# A Helical Minibinder on an Lrp/AsnC Family Regulator

The target is a transcriptional regulator of the Lrp/AsnC family from *Burkholderia*, and the binder is a 93-residue minibinder. The structures and binding outcomes described here all came from computation; none was measured in a laboratory.

Target sequence: MKRLRDERYIQQDVAVVDPNKVGLPLTMLVLVQVERERVDLLDEFKRFLKSLPEVMQCYVVTGRADFVLMIAMRDIDHYEEFSTRVFRQHHNIRHFETMVVMSRVKVGLSLPIGCD

Starting binder sequence: MSMDEIVDEIIEIVERAARGSDAELRRAMERAAAGIEANPGPEGGERNVLYAFAYRFLEQIRRARERGRPADRPELDDFRRQIRKLARILEFQ

This is the structural model for those sequences.
């Protein structure tokens, strides 16, 4: 295991935790559209999003949105505060689209290595 | 239906299910799922998010009943407050 980490095959070791048991039962997906697609503004936003403990995953995507976030929340009060701090008060956000996760059908980071 | 009317409908569905039978709970979950299907897409489609939030809460009620823990009044009061807040967030995103 140490050798695989040193060679950067293994990027992280993480436990898969039941969110209901740690007080974060609300999983949400948020699609974000920015106002301006300037490289400096996007890089600033990426760094900001990386710093947020609520954000479990964040991707820059093609399609109708610029960013997709998977976030863990305590409840809607937490989401109101989060969305205000991260989206509404951010001057380069045109729109965000909220999705509530109804079921976590498959959760994991495993890759299909050697699967045919 | 307006956002407020949808919220009022959902609250009625959830509260009736919480005091009702397992069959009534199952019917409430079906109504919430139908609400999701009836409100597809991103055009004011935030309505399906309200029904999804309701479905999620109904599932919590179902699981709690399987363990002998019916929903209580504080949980229902909290659900009402949260779904109204969610509706406001969805209107202004």
């Amino acid at each position: 295991m140490k050798r695989l980490r040193d060679e950067r095959y293994i990027q992280q070791d993480v436990a898969v935790v039941d969110p209901n048991k740690v007080g974060l039962p609300l999983t949400m997906l948020v699609l974000v559209q920015v106002e301006r697609e300037r490289v400096d503004l996007l890089d600033e936003f990426k760094r900001f999003l990386k710093s947020l403990p609520e954000v479990m995953q964040c991707y820059v995507v093609t399609g109708r949105a610029d960013f997709v976030l998977m976030i863990a929340m305590r409840d809607i009060d937490h989401y109101e505060e989060f969305s205000t701090r991260v989206f509404r008060q951010h001057h380069n956000i045109r729109h965000f689209e909220t999705m509530v996760v109804m079921s976590r059908v498959k959760v994991g980071l495993s890759l299909p290595i050697g699967c045919d | 239906m307006s956002m407020d009317e949808i919220v009022d409908e959902i609250i009625e569905i959830v509260e009736r299910a919480a005091r009702g039978s397992d069959a009534e709970l199952r019917r409430a979950m079906e109504r919430a799922a139908a609400g999701i299907e009836a409100n597809p897409g991103p055009e004011g489609g935030e309505r399906n998010v309200l029904y999804a939030f309701a479905y999620r809460f109904l599932e919590q009620i179902r699981r709690a009943r399987e363990r002998g823990r019916p929903a209580d009044r504080p949980e229902l009061d909290d659900f009402r407050r949260q779904i109204r807040k969610l509706a406001r967030i969805l209107e202004f995103q």

The modelled site on the target had three parts. One was a helical face with Ile76, Asp77, Tyr79, Glu80 and Arg88, which mixes a greasy patch with acidic charge. The second was a strand running from His95 to Val100, with exposed backbone as well as side chains. The third was a nonpolar border formed by Pro25, Leu26 and Met102.

The starting binder met this site mainly with two helices. On helix 3, Val49, Ala52, Phe53, Tyr55 and Arg56 faced the strand and the nonpolar border. On helix 4, Arg81, Gln82, Lys85, Leu86, Ile89 and Leu90 faced the target's helices and Thr98. Gln93, at the binder's C-terminus, hydrogen-bonded along the strand. Ile36, on helix 2, reached Met102.

Each candidate below was compared with the parent sequence, meaning the best design up to that point.

## I89W

The first swap replaced Ile89, on helix 4, with tryptophan. In the parent sequence, Ile89 lay against the target's Tyr79 and Glu80, and its backbone hydrogen-bonded to Arg88. Tryptophan is also largely nonpolar, but much bulkier.

Predicted affinity was far lower, and the parent sequence stayed in place. The model did not settle on a reliable arrangement, so there are no new contacts to interpret. Tryptophan's extra size may have been too much for a spot that isoleucine filled.

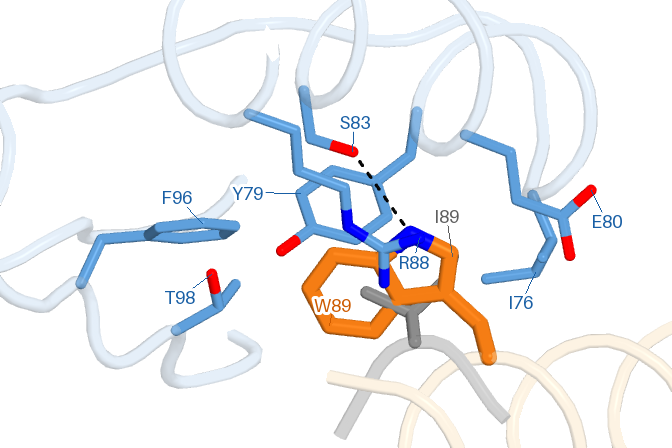
Close-up of I89W, with the old side chain in gray, the new one in orange and target residues, including Tyr79, Glu80 and Arg88, in blue. Dashes in these pictures mark polar contacts in a single prediction; the discussion ignores those that don't recur across predictions.

## E46L/I89R

This candidate returned to position 89 with arginine, and also changed Glu46 on helix 3 to leucine. Glu46 had only a marginal contact with the target's His95, while Ile89 kept the role described above.

The pair was predicted to be severely damaging and was not kept. Again the model gave no dependable pose. Arginine is long and charged where isoleucine was compact and nonpolar, a plausible source of trouble, but the two swaps were not tested apart.

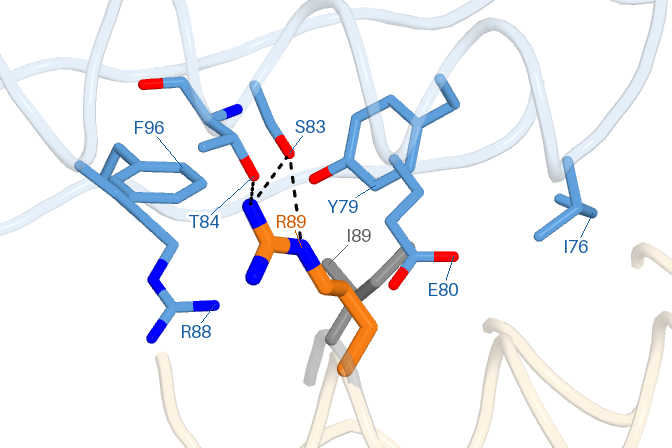
Close-up of I89R beside the target's Ile76, Tyr79, Glu80 and Arg88.

## K85A

Lys85 sits in the middle of the helix 4 contact surface. It formed salt bridges with the target's Asp77 and Glu80 while its chain lay along Ile76 and Glu80. Alanine removed most of that side chain.

The swap was predicted to diminish binding, and the parent sequence was retained. Ala85 kept only slight contact with Ile76, Asp77 and Glu80, and the backbone hydrogen bond from the binder's Phe92 to Arg88 disappeared as well. The likely reason is that alanine is short and uncharged, so it cannot pair with the two acidic residues.

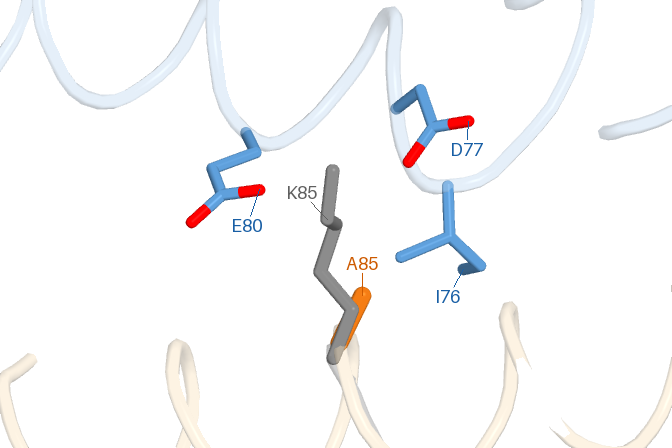
Close-up of K85A beside the target's Ile76, Asp77 and Glu80.

## V49S

Val49, on helix 3, rested against the target's Val100. Serine is smaller and exchanges a nonpolar surface for a hydroxyl group.

Predicted affinity was essentially unchanged, so the swap was not carried forward. Ser49 stayed against Val100 and its side chain hydrogen-bonded to the backbone of Thr98, while the neighboring Ala52 gained contact with Val100. The new hydrogen bond may have offset the lost nonpolar surface.

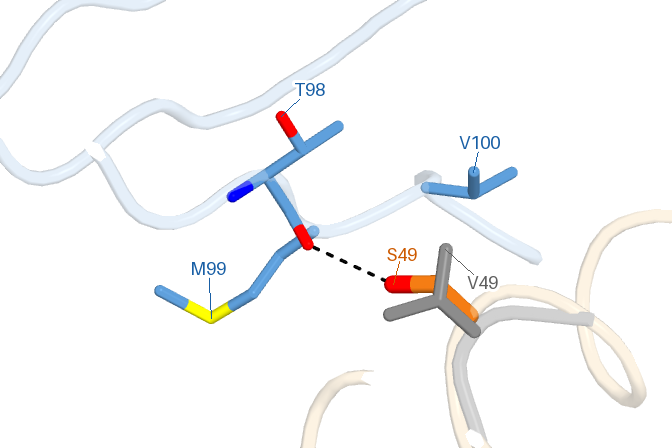
Close-up of V49S beside the target's Thr98, Met99 and Val100.

## V49L/Q82H

Here Val49 became leucine, a larger nonpolar residue, and Gln82 on helix 4 became histidine. Gln82 had touched the target's Ile76 and used its side chain to hydrogen-bond to that residue's backbone.

The combination was predicted to be strongly damaging, and neither swap was kept. With no trustworthy pose, the contacts cannot explain the result, nor can the blame be divided between the two positions.

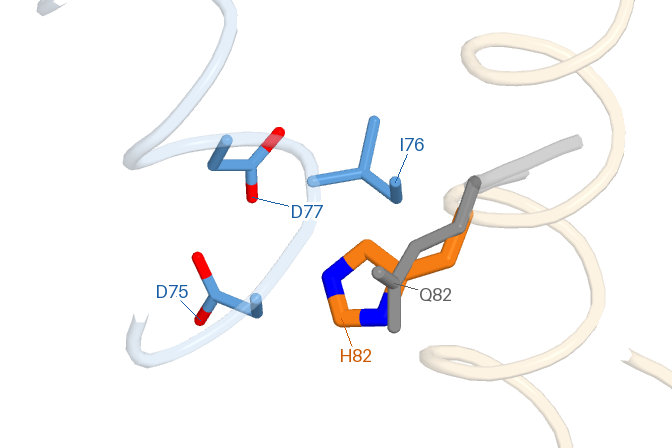
Close-up of Q82H beside the target's Asp75, Ile76 and Asp77.

## L86I

Leu86, one turn before Leu90 on helix 4, pressed against the target's Ile76. Isoleucine has the same number of atoms and is just as nonpolar, but it branches closer to the backbone.

This small edit had a large effect: predicted affinity was far lower, and leucine remained. No reliable pose emerged. Since size and polarity hardly changed, the shape of the side chain is the likeliest culprit.

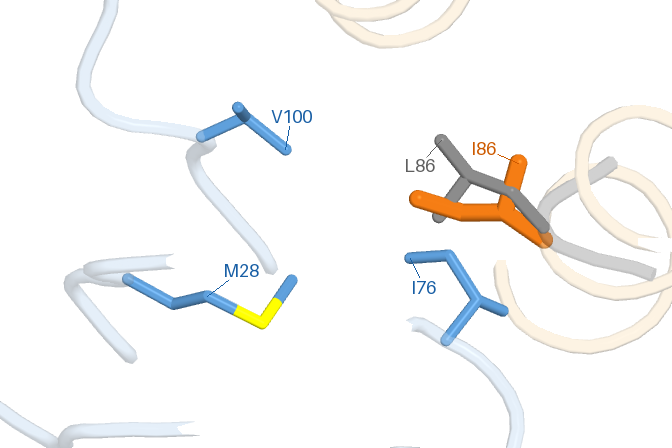
Close-up of L86I beside the target's Met28, Ile76 and Val100.

## E46Y/Q93Y

Two tyrosines were introduced, at Glu46 on helix 3 and at Gln93 at the C-terminus. Glu46 did little in the parent sequence. Gln93 did a great deal, hydrogen-bonding to His95, Phe96 and Thr98 through its backbone and side chain, and lying against Phe96 and Glu97.

The pair was predicted to diminish binding greatly, and the parent sequence stood. Tyr46 did gain a hydrogen bond to His95 and contact with Glu97. Tyr93, however, only rested against His95 and Phe96, without the hydrogen bonds. Leu90 also lost Thr98, and Phe92 exchanged its backbone hydrogen bond to Arg88 for side-chain contact. The loss of hydrogen bonding along the strand probably outweighed the gains, though the swaps were not separated.

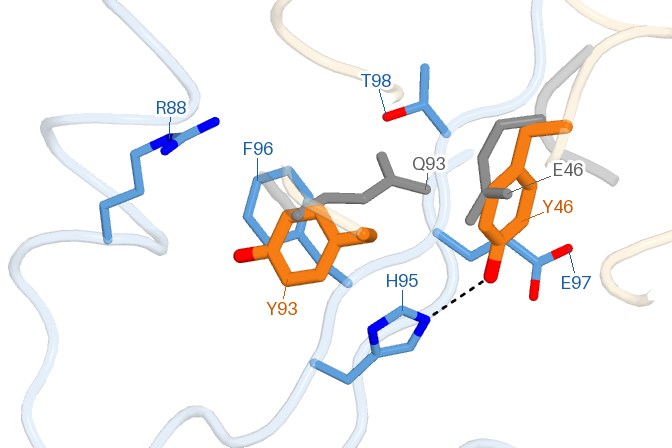
Close-up of E46Y/Q93Y beside the target's Arg88, His95, Phe96, Glu97 and Thr98.

## A52F/F53L

These neighbors sit on helix 3. Ala52 touched the target's Met102, and Phe53 lay against Ile76. The candidate put the large aromatic ring at 52 and a smaller leucine at 53.

It was predicted to be severely damaging, and both original residues stayed. Phe52 still met Met102, but Leu53 had no lasting contact with the target. Asn48 reached Met102, Gln82 hydrogen-bonded to the target's Asp77 and Gln93 touched Thr98. Against that, Ile36 and Tyr55 lost Met102, and Arg56 lost Leu26. Phenylalanine's bulk at 52 may have displaced its neighbors, but the effect cannot be assigned to one swap.

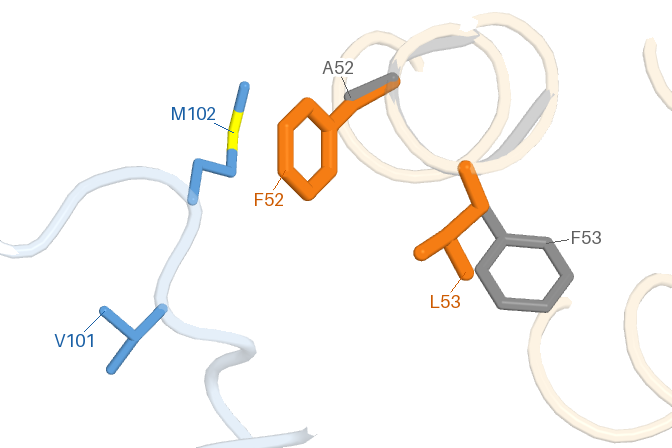
Close-up of A52F/F53L, with the old binder laid onto the new pose, beside the target's Val101 and Met102.

## I36V/V49T

Ile36, on helix 2, lay against the target's Met102, and Val49 against Val100. Both replacements were conservative: valine is slightly smaller than isoleucine, and threonine is close to valine in size but carries a hydroxyl.

Predicted affinity was higher, and **I36V/V49T** became the parent sequence. Val36 kept its contact with Met102. Thr49 hydrogen-bonded through its side chain to the backbone of Thr98 and touched both Thr98 and Val100, while Ala52 and Phe53 also gained Val100. Threonine may help by pairing polarity with nonpolar surface, but the share owed to each swap is unknown.

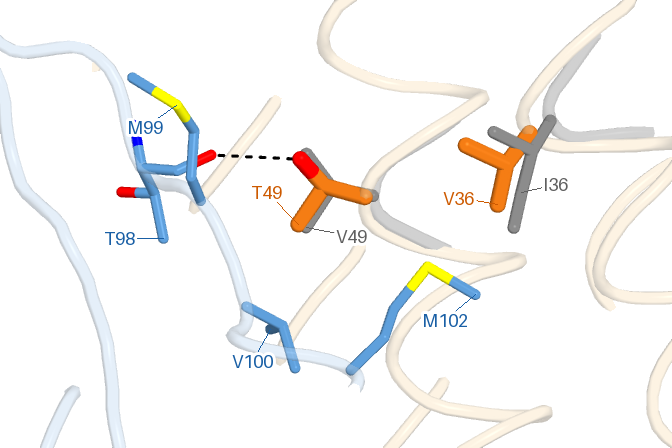
Close-up of I36V/V49T beside the target's Thr98, Met99, Val100 and Met102.

## F92S

Phe92, near the end of helix 4, met the target only through a backbone hydrogen bond to Arg88. Serine replaced its large aromatic ring with a small polar group.

The swap was predicted to be tolerated, with no clear change in affinity, and Phe92 was retained. Ser92 preserved the backbone hydrogen bond and added one from its side chain to Arg88. The original ring had made no notable contact with the target, which probably explains why losing it cost little.

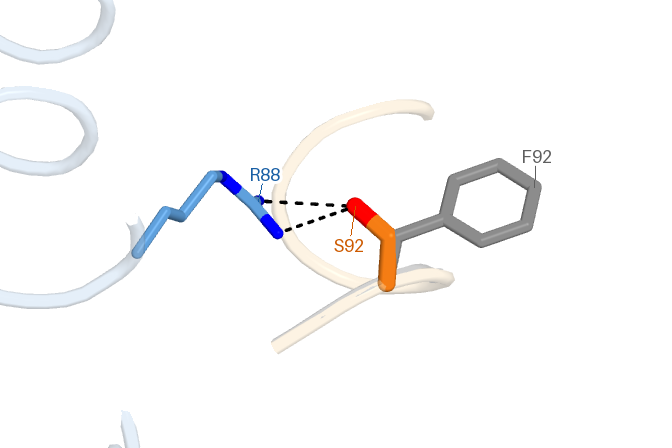
Close-up of F92S beside the target's Arg88.

## T49S/A52F

This candidate shortened Thr49 to serine and again placed phenylalanine at 52. In the parent sequence, Thr49 held the backbone of Thr98 and touched Thr98 and Val100, while Ala52 rested against Val100 and Met102.

Binding was predicted to be far weaker, so neither swap was kept. Ser49 had only a faint contact with Val100 and no hydrogen bond. Phe52 still reached Val100 and Met102, and Gln93 gained Thr98, but Phe53 lost Leu26 and Val100, and Tyr55 lost Met102. The binder's Asp78 also came near the target's Asp77, a pairing of like charges. The bulk at 52 may again have disturbed the surrounding contacts, though the serine could have contributed.

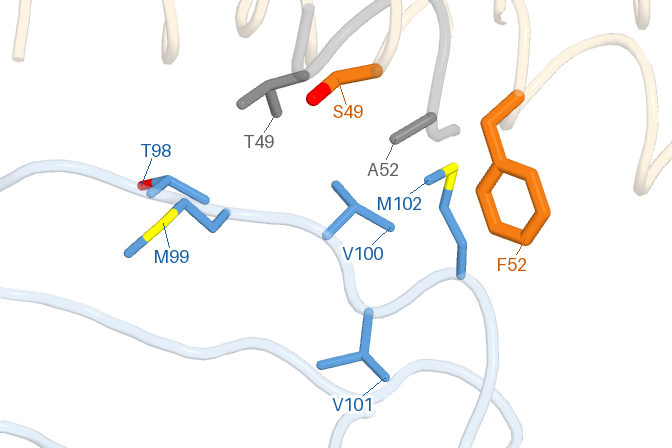
Close-up of T49S/A52F beside the target's Thr98, Met99, Val100, Val101 and Met102.

## Q82F/L90V

Both positions lie on helix 4. Gln82 touched Ile76 and its side chain hydrogen-bonded to that residue's backbone; Leu90 lay against Thr98. Phenylalanine and the shorter valine took their places.

The pair was predicted to be highly damaging, and the parent sequence held. Phe82 covered Leu26 and Ile76, and Arg56, Leu86 and Ile89 gained contacts with Met102, Val100 and Ile76 respectively. But Val90 hardly met Thr98, Val36 lost Met102, and Thr49 and Ala52 lost Val100. Phenylalanine's side chain cannot replace glutamine's hydrogen bond, a possible cause that remains entangled with the change at 90.

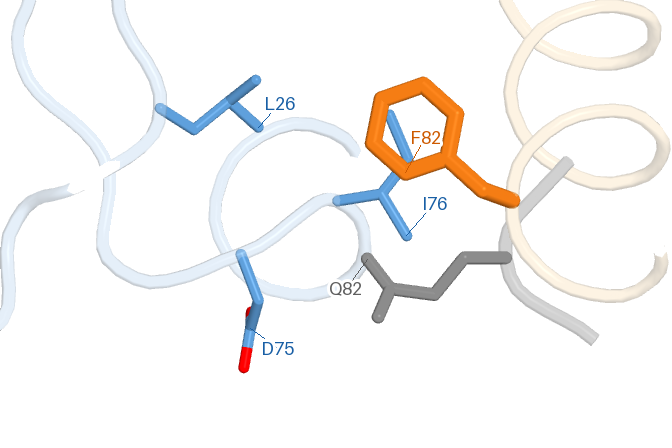
Close-up of Q82F beside the target's Leu26, Asp75 and Ile76.

## R56H

Arg56, on helix 3, lay along the target's Leu26 at the nonpolar border. Histidine is shorter and carries an aromatic ring.

The swap was predicted to be advantageous, and **R56H** joined I36V/V49T in the parent sequence. His56 touched both Pro25 and Leu26. Farther along the helix, Gln60 hydrogen-bonded to Asn20 and Arg63 rested against it. There were costs: Thr49 and Phe53 lost Val100, and the binder's Asp78 came near the target's Asp77. A compact ring probably suits this nonpolar edge better than a long, charged chain.

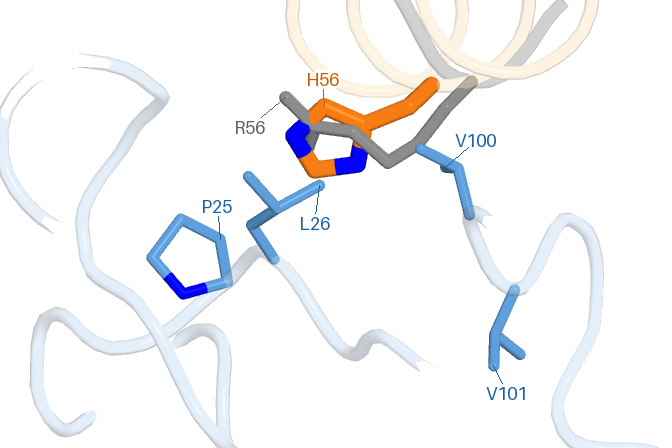
Close-up of R56H beside the target's Pro25, Leu26, Val100 and Val101.

## R16D/D77E

Arg16 is on helix 1 and the binder's own Asp77 is on helix 4. Neither had a lasting contact with the target. The first swap reversed a charge; the second kept the charge and lengthened the side chain.

Predicted affinity stayed about the same, and the swaps were not carried forward. Asp16 and Glu77 remained away from the target, which fits the flat result.

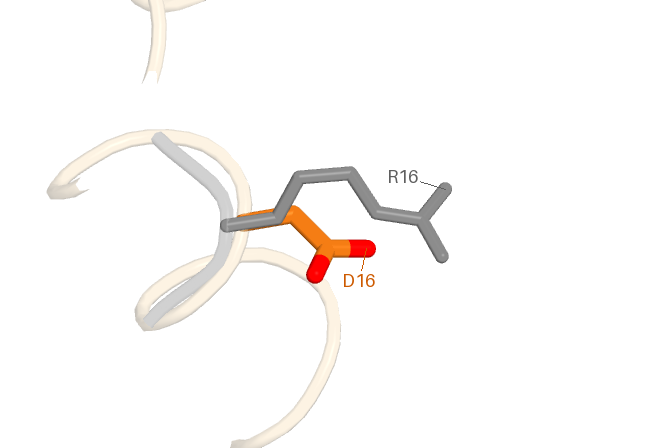
Close-up of R16D, where no target residue is close enough to be drawn.

## M29R

Met29, on helix 2, also had no steady contact with the target. Arginine replaced a nonpolar side chain with a charged one.

The change was predicted to be neutral, and methionine stayed. Arg29 made no lasting contact either, so there was little at the interface for the swap to alter.

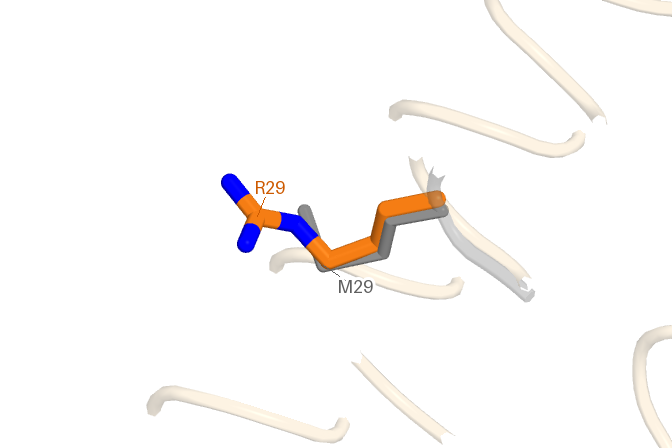
Close-up of M29R, where no target residue is close enough to be drawn.

## T49D/A52G

Thr49 now touched Thr98 and hydrogen-bonded to its backbone, while Ala52 rested against Val100 and Met102. Aspartate brought a negative charge to 49, and glycine removed the small side chain at 52.

The candidate was predicted to bind less well, and the parent sequence was kept. Asp49 moved its hydrogen bond to the backbone of Val100 and touched that residue. Gly52 had only slight contact with Val100 and Met102, as expected for a residue with no side chain to offer. How much each swap contributed is unresolved.

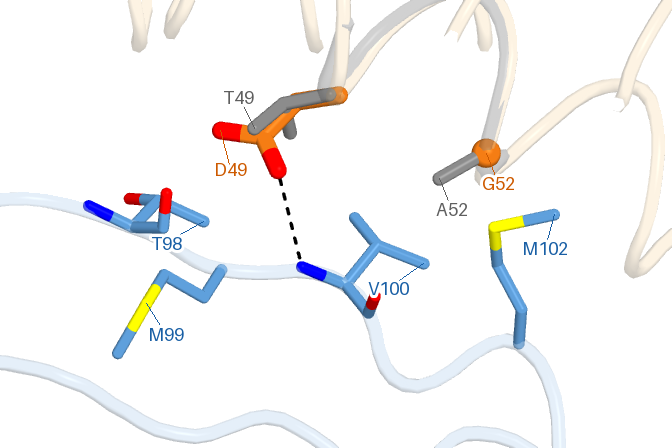
Close-up of T49D/A52G beside the target's Thr98, Met99, Val100 and Met102.

## R47N/K85R

Arg47, on helix 3, had no steady contact with the target. Lys85 still bridged Asp77 and Glu80 and lay against Ile76. Asparagine removed the charge at 47, while arginine preserved it at 85.

Predicted affinity was level with the parent sequence, which remained unchanged. Arg85 reproduced every listed contact of Lys85, and Asn47 stayed clear of the target. Keeping the positive charge at 85 likely explains the tolerance.

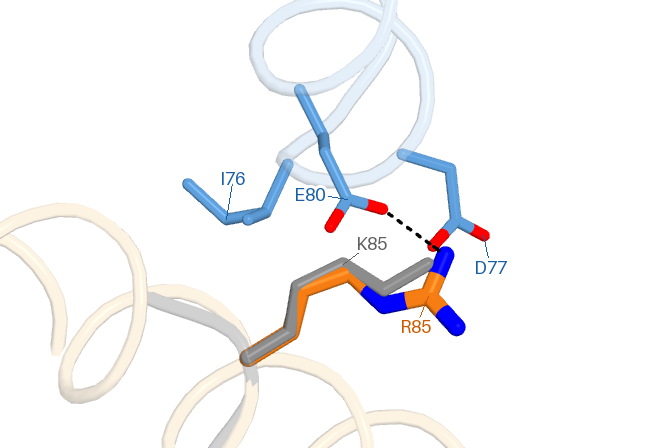
Close-up of K85R beside the target's Ile76, Asp77 and Glu80.

## K85I/L90A

Position 85 was changed once more, this time to the nonpolar isoleucine, while Leu90 was cut back to alanine. The parent residues supplied the salt bridges to Asp77 and Glu80 and the contact with Thr98.

The combination was predicted to be severely damaging and was set aside. No dependable pose was found. Isoleucine cannot form salt bridges, and alanine offers less surface than leucine; either loss, or both, could be responsible.

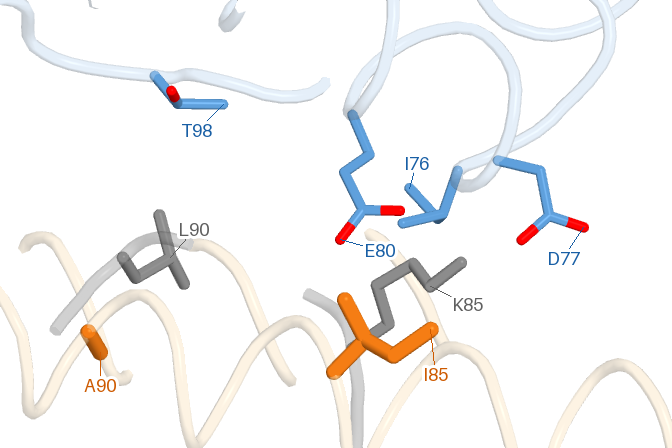
Close-up of K85I/L90A, with the variant laid onto the earlier design's pose, beside the target's Ile76, Asp77, Glu80 and Thr98.

## T49L

The last swap tested leucine alone at position 49, where threonine touched Thr98 and hydrogen-bonded to its backbone.

Predicted affinity dropped sharply, and threonine stayed. Leu49 lay against Thr98 and Met99, but the hydrogen bond was gone. On helix 4, Gln82 lost Asp75, Ile89 lost its backbone hydrogen bond to Arg88, and Leu90 lost Thr98. Leucine is larger and cannot hydrogen-bond through its side chain, and either property may have counted against it.

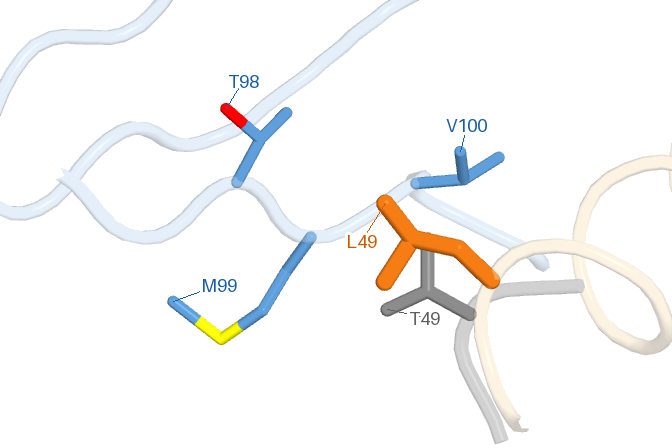
Close-up of T49L beside the target's Thr98, Met99 and Val100.

## The Resulting Design

The best design carried I36V, V49T and R56H, and its predicted affinity was higher than that of the starting binder.

Final binder sequence: MSMDEIVDEIIEIVERAARGSDAELRRAMERAAAGVEANPGPEGGERNTLYAFAYHFLEQIRRARERGRPADRPELDDFRRQIRKLARILEFQ

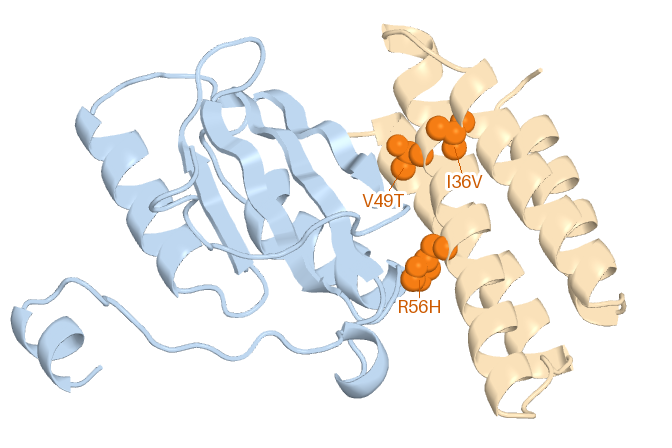
The whole final complex, with the target in pale blue, the binder in pale orange and the side chains that differ from the start shown as orange spheres.

## What This Target Wants from a Binder

The predictions favor a positive charge at position 85, facing the target's Asp77 and Glu80. Lysine and arginine performed alike there, alanine was worse, and isoleucine failed in a pair. Nearby, Leu86 and Ile89 call for nonpolar side chains of the right shape: even isoleucine at 86 and tryptophan at 89 were strongly disfavored.

Against the strand, position 49 favors a small side chain that can hydrogen-bond to the backbone of Thr98. Threonine was part of an improvement, serine alone was neutral in the starting design, and leucine alone was harmful. Position 56 favors histidine over arginine beside Pro25 and Leu26.

Other lessons are less certain because edits came together. Alanine at 52 looks preferable to phenylalanine or glycine, and Gln82, Leu90 and Gln93 seem worth keeping, as does Phe53. Valine at 36 is compatible with the best design, but its own benefit is unproven. Position 92 tolerated serine, and the swaps tried away from the interface made little difference.

Overall, the predictions favor matching the acidic patch with positive charge, preserving hydrogen bonds along the strand, and fitting the nonpolar surfaces closely. They advise against adding bulk simply to gain contact, since several candidates made new contacts and were still predicted to bind less well.